Nanobody design against a DUF7166 domain-containing protein

The target is a small, acidic DUF7166 domain-containing protein, possibly just one domain of it. The site spans a helix rich in glutamate and aspartate and the neighbouring strands, which carry aromatic and aliphatic side chains.

Target sequence: MTPEQKEKLNNIVLTLYAVKENKSQTYTYKDTLTVTYAGEIEHTYEVDREKHLESMIEWAIDQIEQHFDLDEEE

Starting nanobody: QVQLQQSGGGLVQAGGSLRLSCAASGRTSSLSLVGWFRQAPGKEREFVGGIRRLLDVTTYADSVRGRFTISRDDAKATVYLQMNSLKPEDTAVYYCATLRPSDNSYSEENAKIWGQGTQVTVSS

A model of the two together, with the target as the first chain:
């Protein structure tokens, strides 16, 4: 495992611990798109804890797949 | 491997409607964030709208808000773009793409897989 991969794995783990500890009724999400011709897209919305947890699990899977070679073809 | 197969385009008069489809083949877990983009002749590709499937949240560019609607059919692994009240300025090749769900941006740079594109032509 490279130093960069080790750092990424540690960051994922620490983020997930923070998700377990940061309990709230709602969480604010903001999706953006910076464009040169059409202006900036900004969409702010709130999700409940159940959706937040699902989103963070999805985030963690994406981070692992992006930064680690799992030797799986699907 | 995942491929995105698009369908549903064509020629329509102004004020008309079309529905575009974006169907995934292969592993469907990559459909968590889908964006629609379009490119008119002589213009750069621009964002149209997107859907975060797990959150059930849609986002639209201002130019299409209220006229276009994104929906999905999870059983068919398909995302739809319903285009109503079409205008000649909506004429473009429309693309769907899967995007990395870990980003807070609908940037083309975050696209993983692109559909082949479908032409939409709106006559006046």
């Amino acid at each position: 495992m490279t130093p960069e991969q080790k750092e990424k794995l540690n960051n994922i783990v620490l983020t997930l611990y923070a998700v377990k500890e940061n309990k709230s009724q709602t969480y604010t999400y903001k999706d953006t798109l910076t464009v040169t011709y059409a202006g900036e897209i900004e969409h702010t919305y709130e999700v409940d804890r159940e959706k937040h947890l699902e989103s963070m699990i999805e985030w963690a899977i994406d981070q692992i797949e992006q930064h680690f070679d799992l030797d799986e073809e699907e | 491997q995942v491929q995105l197969q698009q369908s549903g385009g064509g020629l329509v008069q102004a004020g008309g409607s079309l529905r575009l489809s974006c169907a995934a083949s292969g592993r469907t877990s990559s459909l968590s964030l889908v964006g629609w983009f379009r490119q008119a002749p002589g213009k750069e590709r621009e964002f149209v709208g997107g859907i975060r499937r797990l959150l059930d949240v849609t986002t639209y560019a201002d130019s299409v808000r209220g006229r276009f609607t994104i929906s999905r059919d999870d059983a068919k692994a398909t995302v739809y773009l319903q285009m109503n009240s079409l205008k000649p300025e909506d004429t473009a090749v429309y693309y769907c793409a899967t995007l990395r769900p870990s980003d807070n941006s609908y940037s083309e740079e975050n696209a993983k897989i692109w559909g082949q594109g479908t032409q939409v032509t709106v006559s006046s």

Nothing here is measured in a lab: structures and outcomes alike are computed. Numbering is sequential along each chain, not an antibody scheme. All swaps are in the nanobody, and each step builds on the best design so far.

Step 1 swaps leucine 31 to isoleucine in CDR1 and arginine 100 to histidine in CDR3. Leu31 has no steady contact, while Arg100 rests against target Gln66. The pair appears to improve predicted binding and is kept. Ile31 also makes no steady contact, but His100 holds on to Gln66 and adds packing and a hydrogen bond with target Asp62. The compact ring may fit the helix better, though neither swap is tested alone.

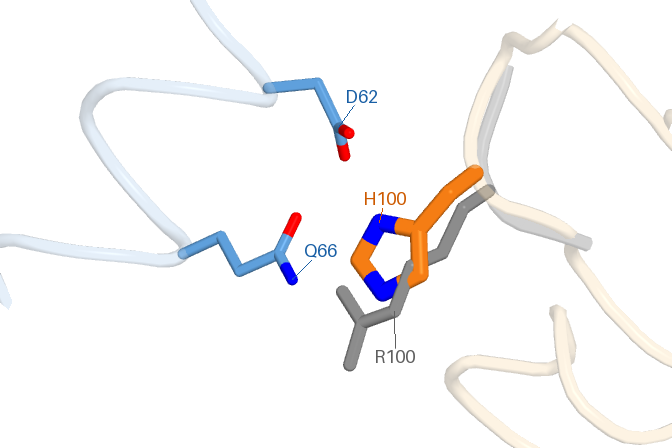
Arginine 100 to histidine beside target Asp62 and Gln66, with the old side chain gray, the new one orange and target residues blue. These views use one predicted model apiece and draw its polar contacts as dashes; some don't hold up in repeat predictions, and the text doesn't count them.

Step 2 swaps histidine 100 to glutamine and serine 107 to methionine, both in CDR3. His100 contacts target Asp62 and Gln66, and Ser107 grazes target Leu33. Carrying these, the modelled complex appears less stable than the best design so far. No reliable pose emerges. Glutamine can hydrogen-bond, but may miss the ring's packing.

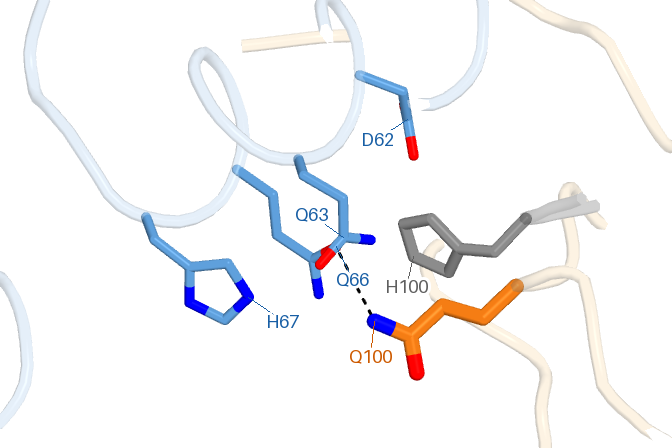
Histidine 100 to glutamine near target Asp62, Gln63, Gln66 and His67.

Step 3 swaps serine 32 to tyrosine in CDR1 and tyrosine 106 to tryptophan in CDR3. Ser32 hydrogen-bonds to target Glu58; Tyr106 lies against target Asp31 and pairs its backbone with target Thr32. Predicted affinity holds roughly steady, and the swaps are not kept. Tyr32 leans on target Glu58 and Asp62, Trp106 only brushes target Asp31 and Leu33, and binder Leu54 gains target Ser55. New packing may offset the lost hydrogen bonds.

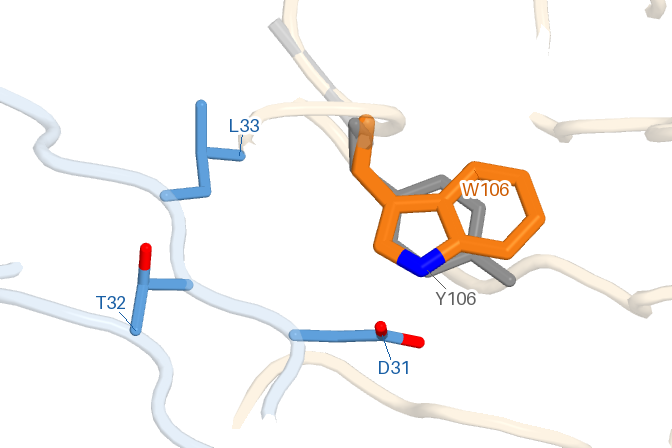
Tyrosine 106 to tryptophan near target Asp31, Thr32 and Leu33.

Step 4 swaps serine 29 to threonine in CDR1 and leucine 55 to lysine in CDR2. Ser29 skims target Glu58, while Leu55 nestles among target Tyr29, Tyr45, Val47 and Lys51. The target is predicted to be engaged far worse, with no dependable pose. A positive charge probably suits neither this greasy patch nor the target lysine bordering it.

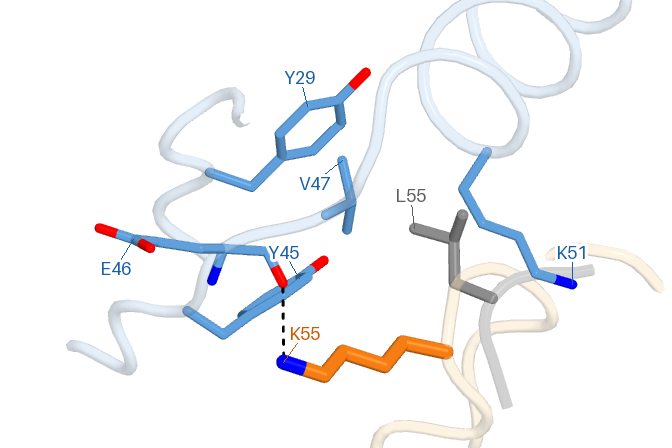
Leucine 55 to lysine near target Tyr29, Tyr45, Val47 and Lys51.

Step 5 swaps aspartate 103 to arginine and tyrosine 106 to arginine in CDR3. Both old residues form backbone hydrogen bonds with target Thr32, and Tyr106 also covers target Asp31. In the model, the binder falls far short of the best design so far, and its placement is uncertain. Even on an acidic target, these long, charged side chains may disturb the loop's fit along the strand.

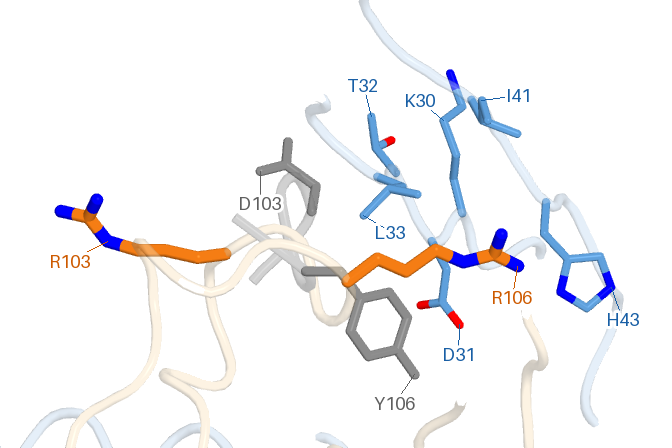
Aspartate 103 and tyrosine 106 to arginine near target Lys30, Asp31, Thr32 and Leu33.

Step 6 swaps serine 32 to lysine and leucine 55 to methionine. Ser32 bonds to target Glu58, and Leu55 fills the patch around target Tyr29 and Val47. With these made, predicted binding is much poorer, and no convincing pose forms. Methionine is hydrophobic, so the patch may need leucine's shape too, although Lys32 could equally be responsible.

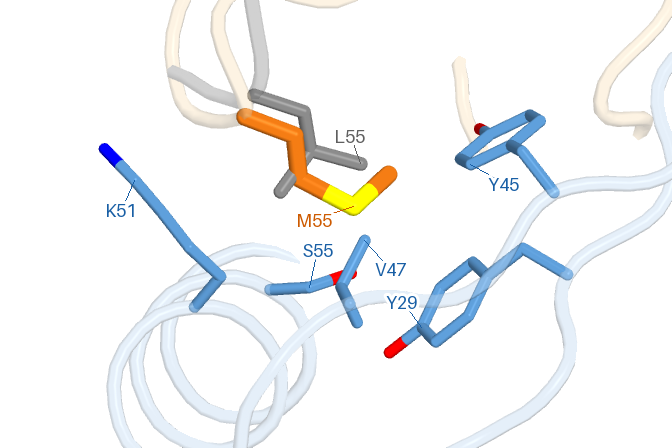
Leucine 55 to methionine near target Tyr29, Tyr45, Val47 and Lys51.

Step 7 swaps leucine 55 to isoleucine and threonine 59 to histidine in CDR2. Leu55 occupies the same patch, and Thr59 both touches and hydrogen-bonds to target His43. The pair appears to impair predicted binding, leaving the pose unsettled. Isoleucine branches closer to the backbone than leucine, and histidine is bulkier than threonine, so either might spoil a close fit.

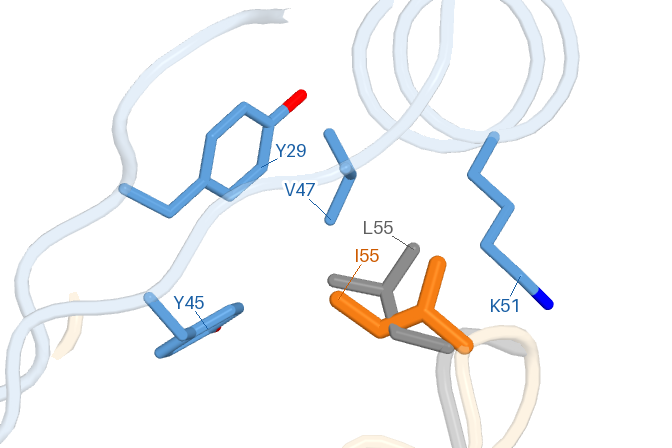
Leucine 55 to isoleucine near target Tyr29, Tyr45, Val47 and Lys51.

Step 8 swaps leucine 33 to arginine in CDR1 and arginine 52 to leucine in CDR2. Binder Leu33 has no steady contact, whereas Arg52 forms a salt bridge with target Asp31 and a hydrogen bond with target Tyr45. The modelled complex appears far less stable, with no trustworthy pose. Leucine can make neither of Arg52's polar bonds, a likely cause, though Arg33 may also disturb the nanobody's own packing.

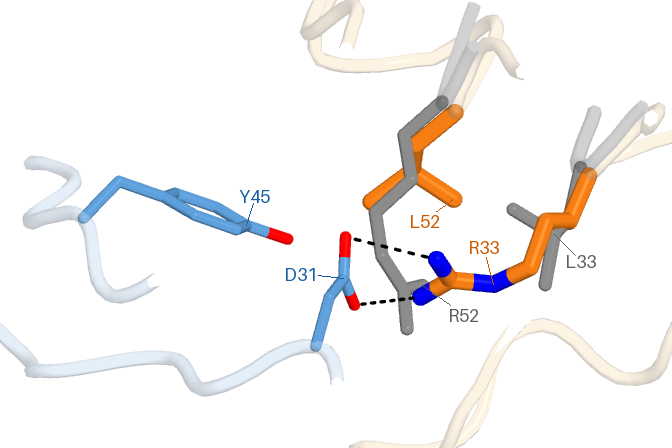
Arginine 52 to leucine and leucine 33 to arginine, with target Asp31 and Tyr45.

Step 9 swaps serine 32 to aspartate and CDR2 leucine 54 to aspartate. Both old residues contact target Glu58, and Leu54's backbone bonds to target Lys51. Predicted affinity declines sharply, and the model finds no firm pose. The new carboxylates would face target Glu54 and Glu58, so repulsion is plausible.

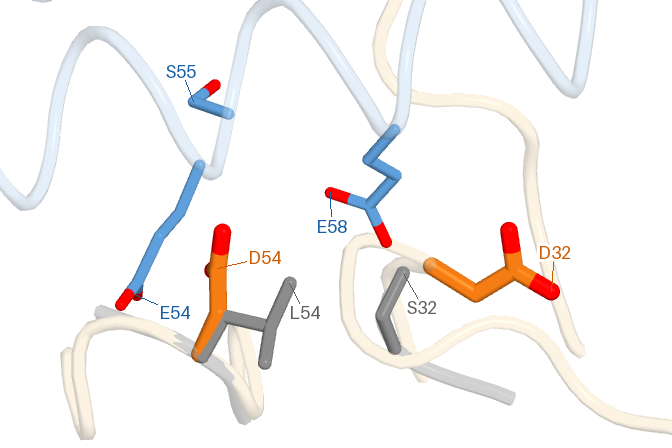
Leucine 54 and serine 32 to aspartate, laid onto the earlier pose near target Glu54, Ser55 and Glu58.

Step 10 swaps CDR1 serine 30 to arginine and tyrosine 106 to tryptophan. Ser30 has no steady contact, and Tyr106 meets target Asp31 and Thr32. The target is predicted to be engaged better, and both swaps are kept. Arg30 forms salt bridges with target Glu65 and Asp71, Trp106 settles against target Leu33, and binder Leu54 gains target Ser55. Since Trp106 also appears in the neutral step 3, the salt bridges are the likelier explanation, though Arg30 is not tested alone.

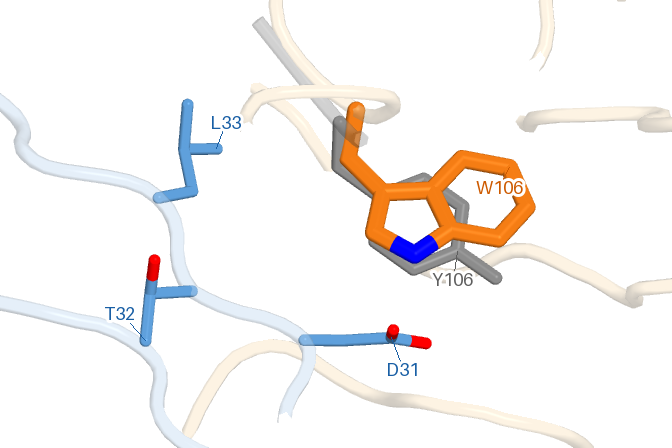
Tyrosine 106 to tryptophan beside target Asp31, Thr32 and Leu33.

Step 11 swaps serine 32 to isoleucine and histidine 100 to glutamine. Ser32 sits bonded against target Glu58, and His100 contacts target Asp62 and Gln66. The modelled binder badly underperforms the best design so far and has no reliable pose. Gln100 also features in the decline at step 2, which suggests the ring matters, while Ile32 removes a hydroxyl.

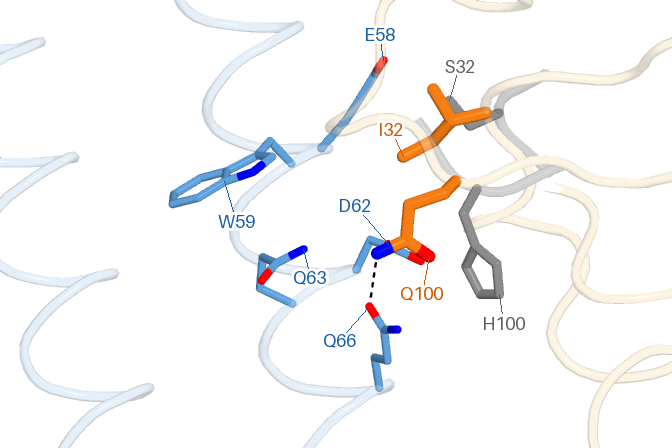
Histidine 100 to glutamine and serine 32 to isoleucine near target Glu58, Trp59, Asp62 and Gln66.

Step 12 swaps arginine 27 to tyrosine and arginine 30 to histidine in CDR1. Both arginines form salt bridges with target Asp71, and Arg30 also with target Glu65. With these made, binding is expected to be poorer. Tyr27 makes no steady contact, His30 just brushes target Glu58 and Ile61, and binder Leu54 loses target Ser55. The rings probably lack the charge and reach these acids call for.

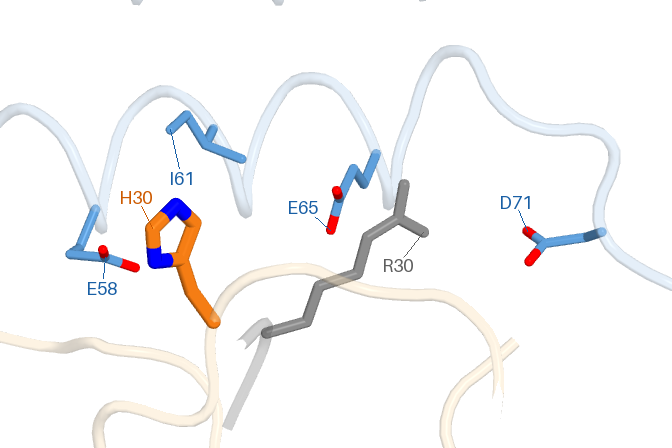
Arginine 30 to histidine near target Glu58, Ile61, Glu65 and Asp71.

Step 13 swaps leucine 55 to alanine and CDR3 asparagine 104 to threonine. Leu55 fills its hydrophobic patch, and Asn104 lightly touches target Thr32. The pair appears to impair predicted binding severely, and the pose is uncertain. Alanine would leave the patch largely empty, and threonine may alter the loop's shape.

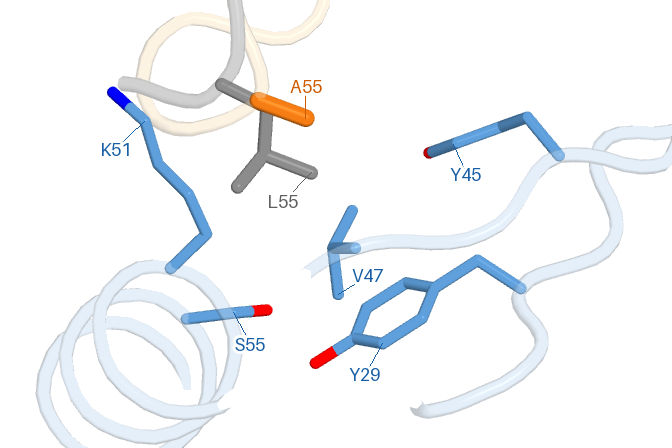
Leucine 55 to alanine near target Tyr29, Tyr45, Val47 and Lys51.

Step 14 swaps arginine 30 to isoleucine and CDR3 lysine 112 to glutamate. Arg30 pairs with target Glu65 and Asp71, and Lys112 with target Asp62. The modelled complex appears much less stable, without a credible pose. Neither new residue can keep those salt bridges, and Glu112 probably repels Asp62.

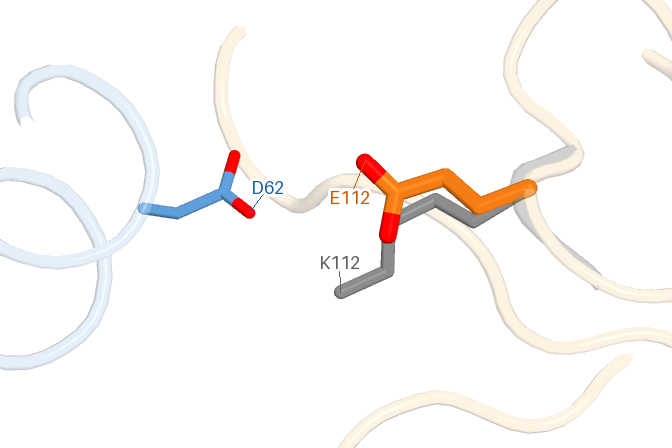
Lysine 112 to glutamate, laid onto the earlier pose near target Asp62.

Step 15 swaps proline 101 to glycine and lysine 112 to arginine in CDR3. Pro101 presses against target Asp62, Lys112's salt-bridge partner. Predicted affinity drops steeply, with no settled pose. Arginine preserves the charge, so suspicion falls on losing proline's stiffness and packing, though the larger Arg112 could also interfere.

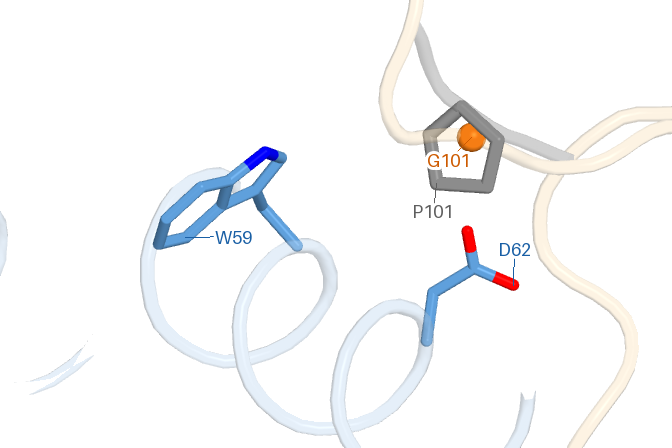
Proline 101 to glycine near target Trp59 and Asp62.

Step 16 swaps serine 32 to glycine and CDR3 serine 105 to lysine. Ser32 bonds to target Glu58, and Ser105 has no steady contact. The target is predicted to be engaged better, and both swaps are kept. Gly32 only grazes Glu58, while Lys105 forms a salt bridge with target Glu40. Binder Pro101 gains Glu58 and Ser102 gains hydrogen bonds to target Asp62, as Lys112 loses its salt bridge. The new charge pair may help, as may a reseating of CDR3 on the helix.

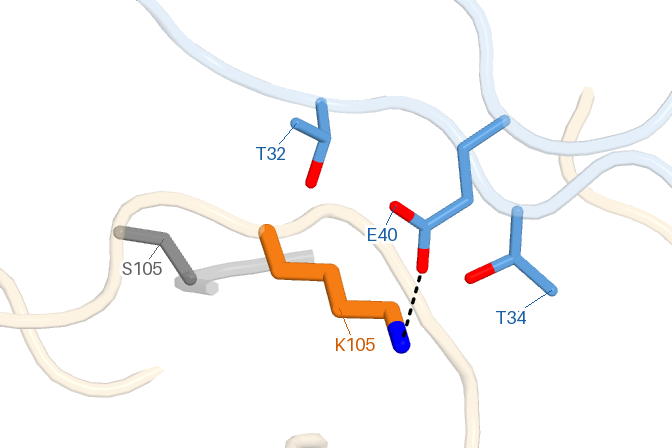
Serine 105 to lysine near target Thr32, Thr34 and Glu40.

Step 17 swaps CDR2 arginine 53 to isoleucine and aspartate 103 to glycine. Neither old residue has a steady contact at this point. The modelled binder outperforms the best design so far, and both swaps are kept. The new residues make no steady contact either, and Lys105 loses target Glu40, so contacts do not explain the gain.

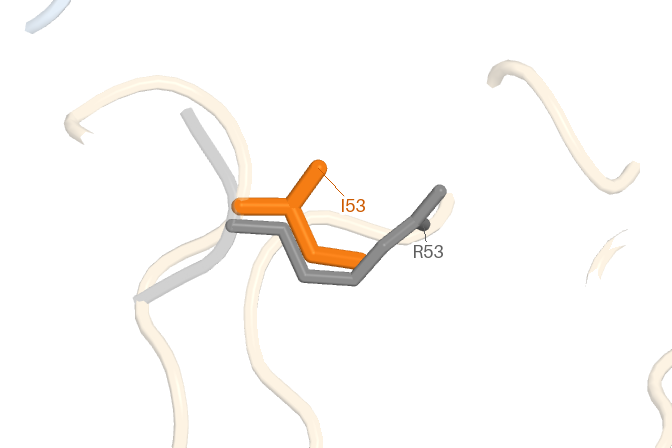
Arginine 53 to isoleucine, with no target residue close enough to draw.

Step 18 swaps arginine 27 to aspartate and leucine 55 to isoleucine. Arg27 now just skims target Glu73, and Leu55 lies against target Tyr29, Val47 and Lys51. With these made, binding is expected to be poorer. Asp27 has no steady contact, and Ile55 keeps only Lys51, through packing and a backbone hydrogen bond. Isoleucine seems to fill the patch less well, and Asp27 may be repelled by the target's acidic tail.

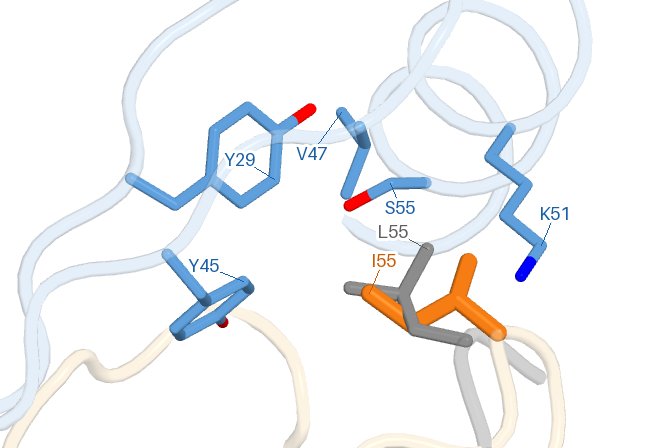
Leucine 55 to isoleucine beside target Tyr29, Tyr45, Val47 and Lys51.

The best design overall comes from step 17 and carries Arg30, Ile31, Gly32, Ile53, His100, Gly103, Lys105 and Trp106. It is predicted to bind far better than the start, with a confidently modelled interface.

Final nanobody: QVQLQQSGGGLVQAGGSLRLSCAASGRTSRIGLVGWFRQAPGKEREFVGGIRILLDVTTYADSVRGRFTISRDDAKATVYLQMNSLKPEDTAVYYCATLHPSGNKWSEENAKIWGQGTQVTVSS

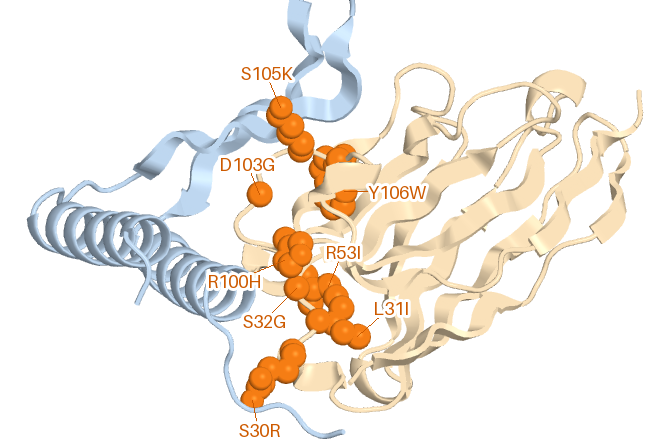
The final complex, with the target pale blue, the binder pale orange and side chains that differ from the start as orange spheres.

Along the target's strands, the predictions favor leucine at binder position 55, against target Tyr29, Val47 and Lys51; every variant replacing it fares worse, even with methionine or isoleucine. They also favor Arg52 for target Asp31 and Tyr45, and a small hydroxyl side chain, Thr59, for target His43. Binder Phe47 and Val57 add hydrophobic packing, while Asn104 and Trp106 pair their backbones with target Thr32.

Along the helix, they favor hydrophobic Leu54 against target Glu54, Ser55 and Glu58, and a long, positive Arg30 for target Glu65. A histidine ring at 100, rigid proline at 101 and hydrogen-bonding serine at 102 gather around target Asp62. Position 32 accepts serine, glycine or tyrosine, so size alone does not govern it.

The predictions argue against new acids facing the helix or tail, against loosening the loop at Pro101, and against adding positive charge indiscriminately, particularly in the hydrophobic patch. Because all swaps come in pairs, each single-position preference remains an inference.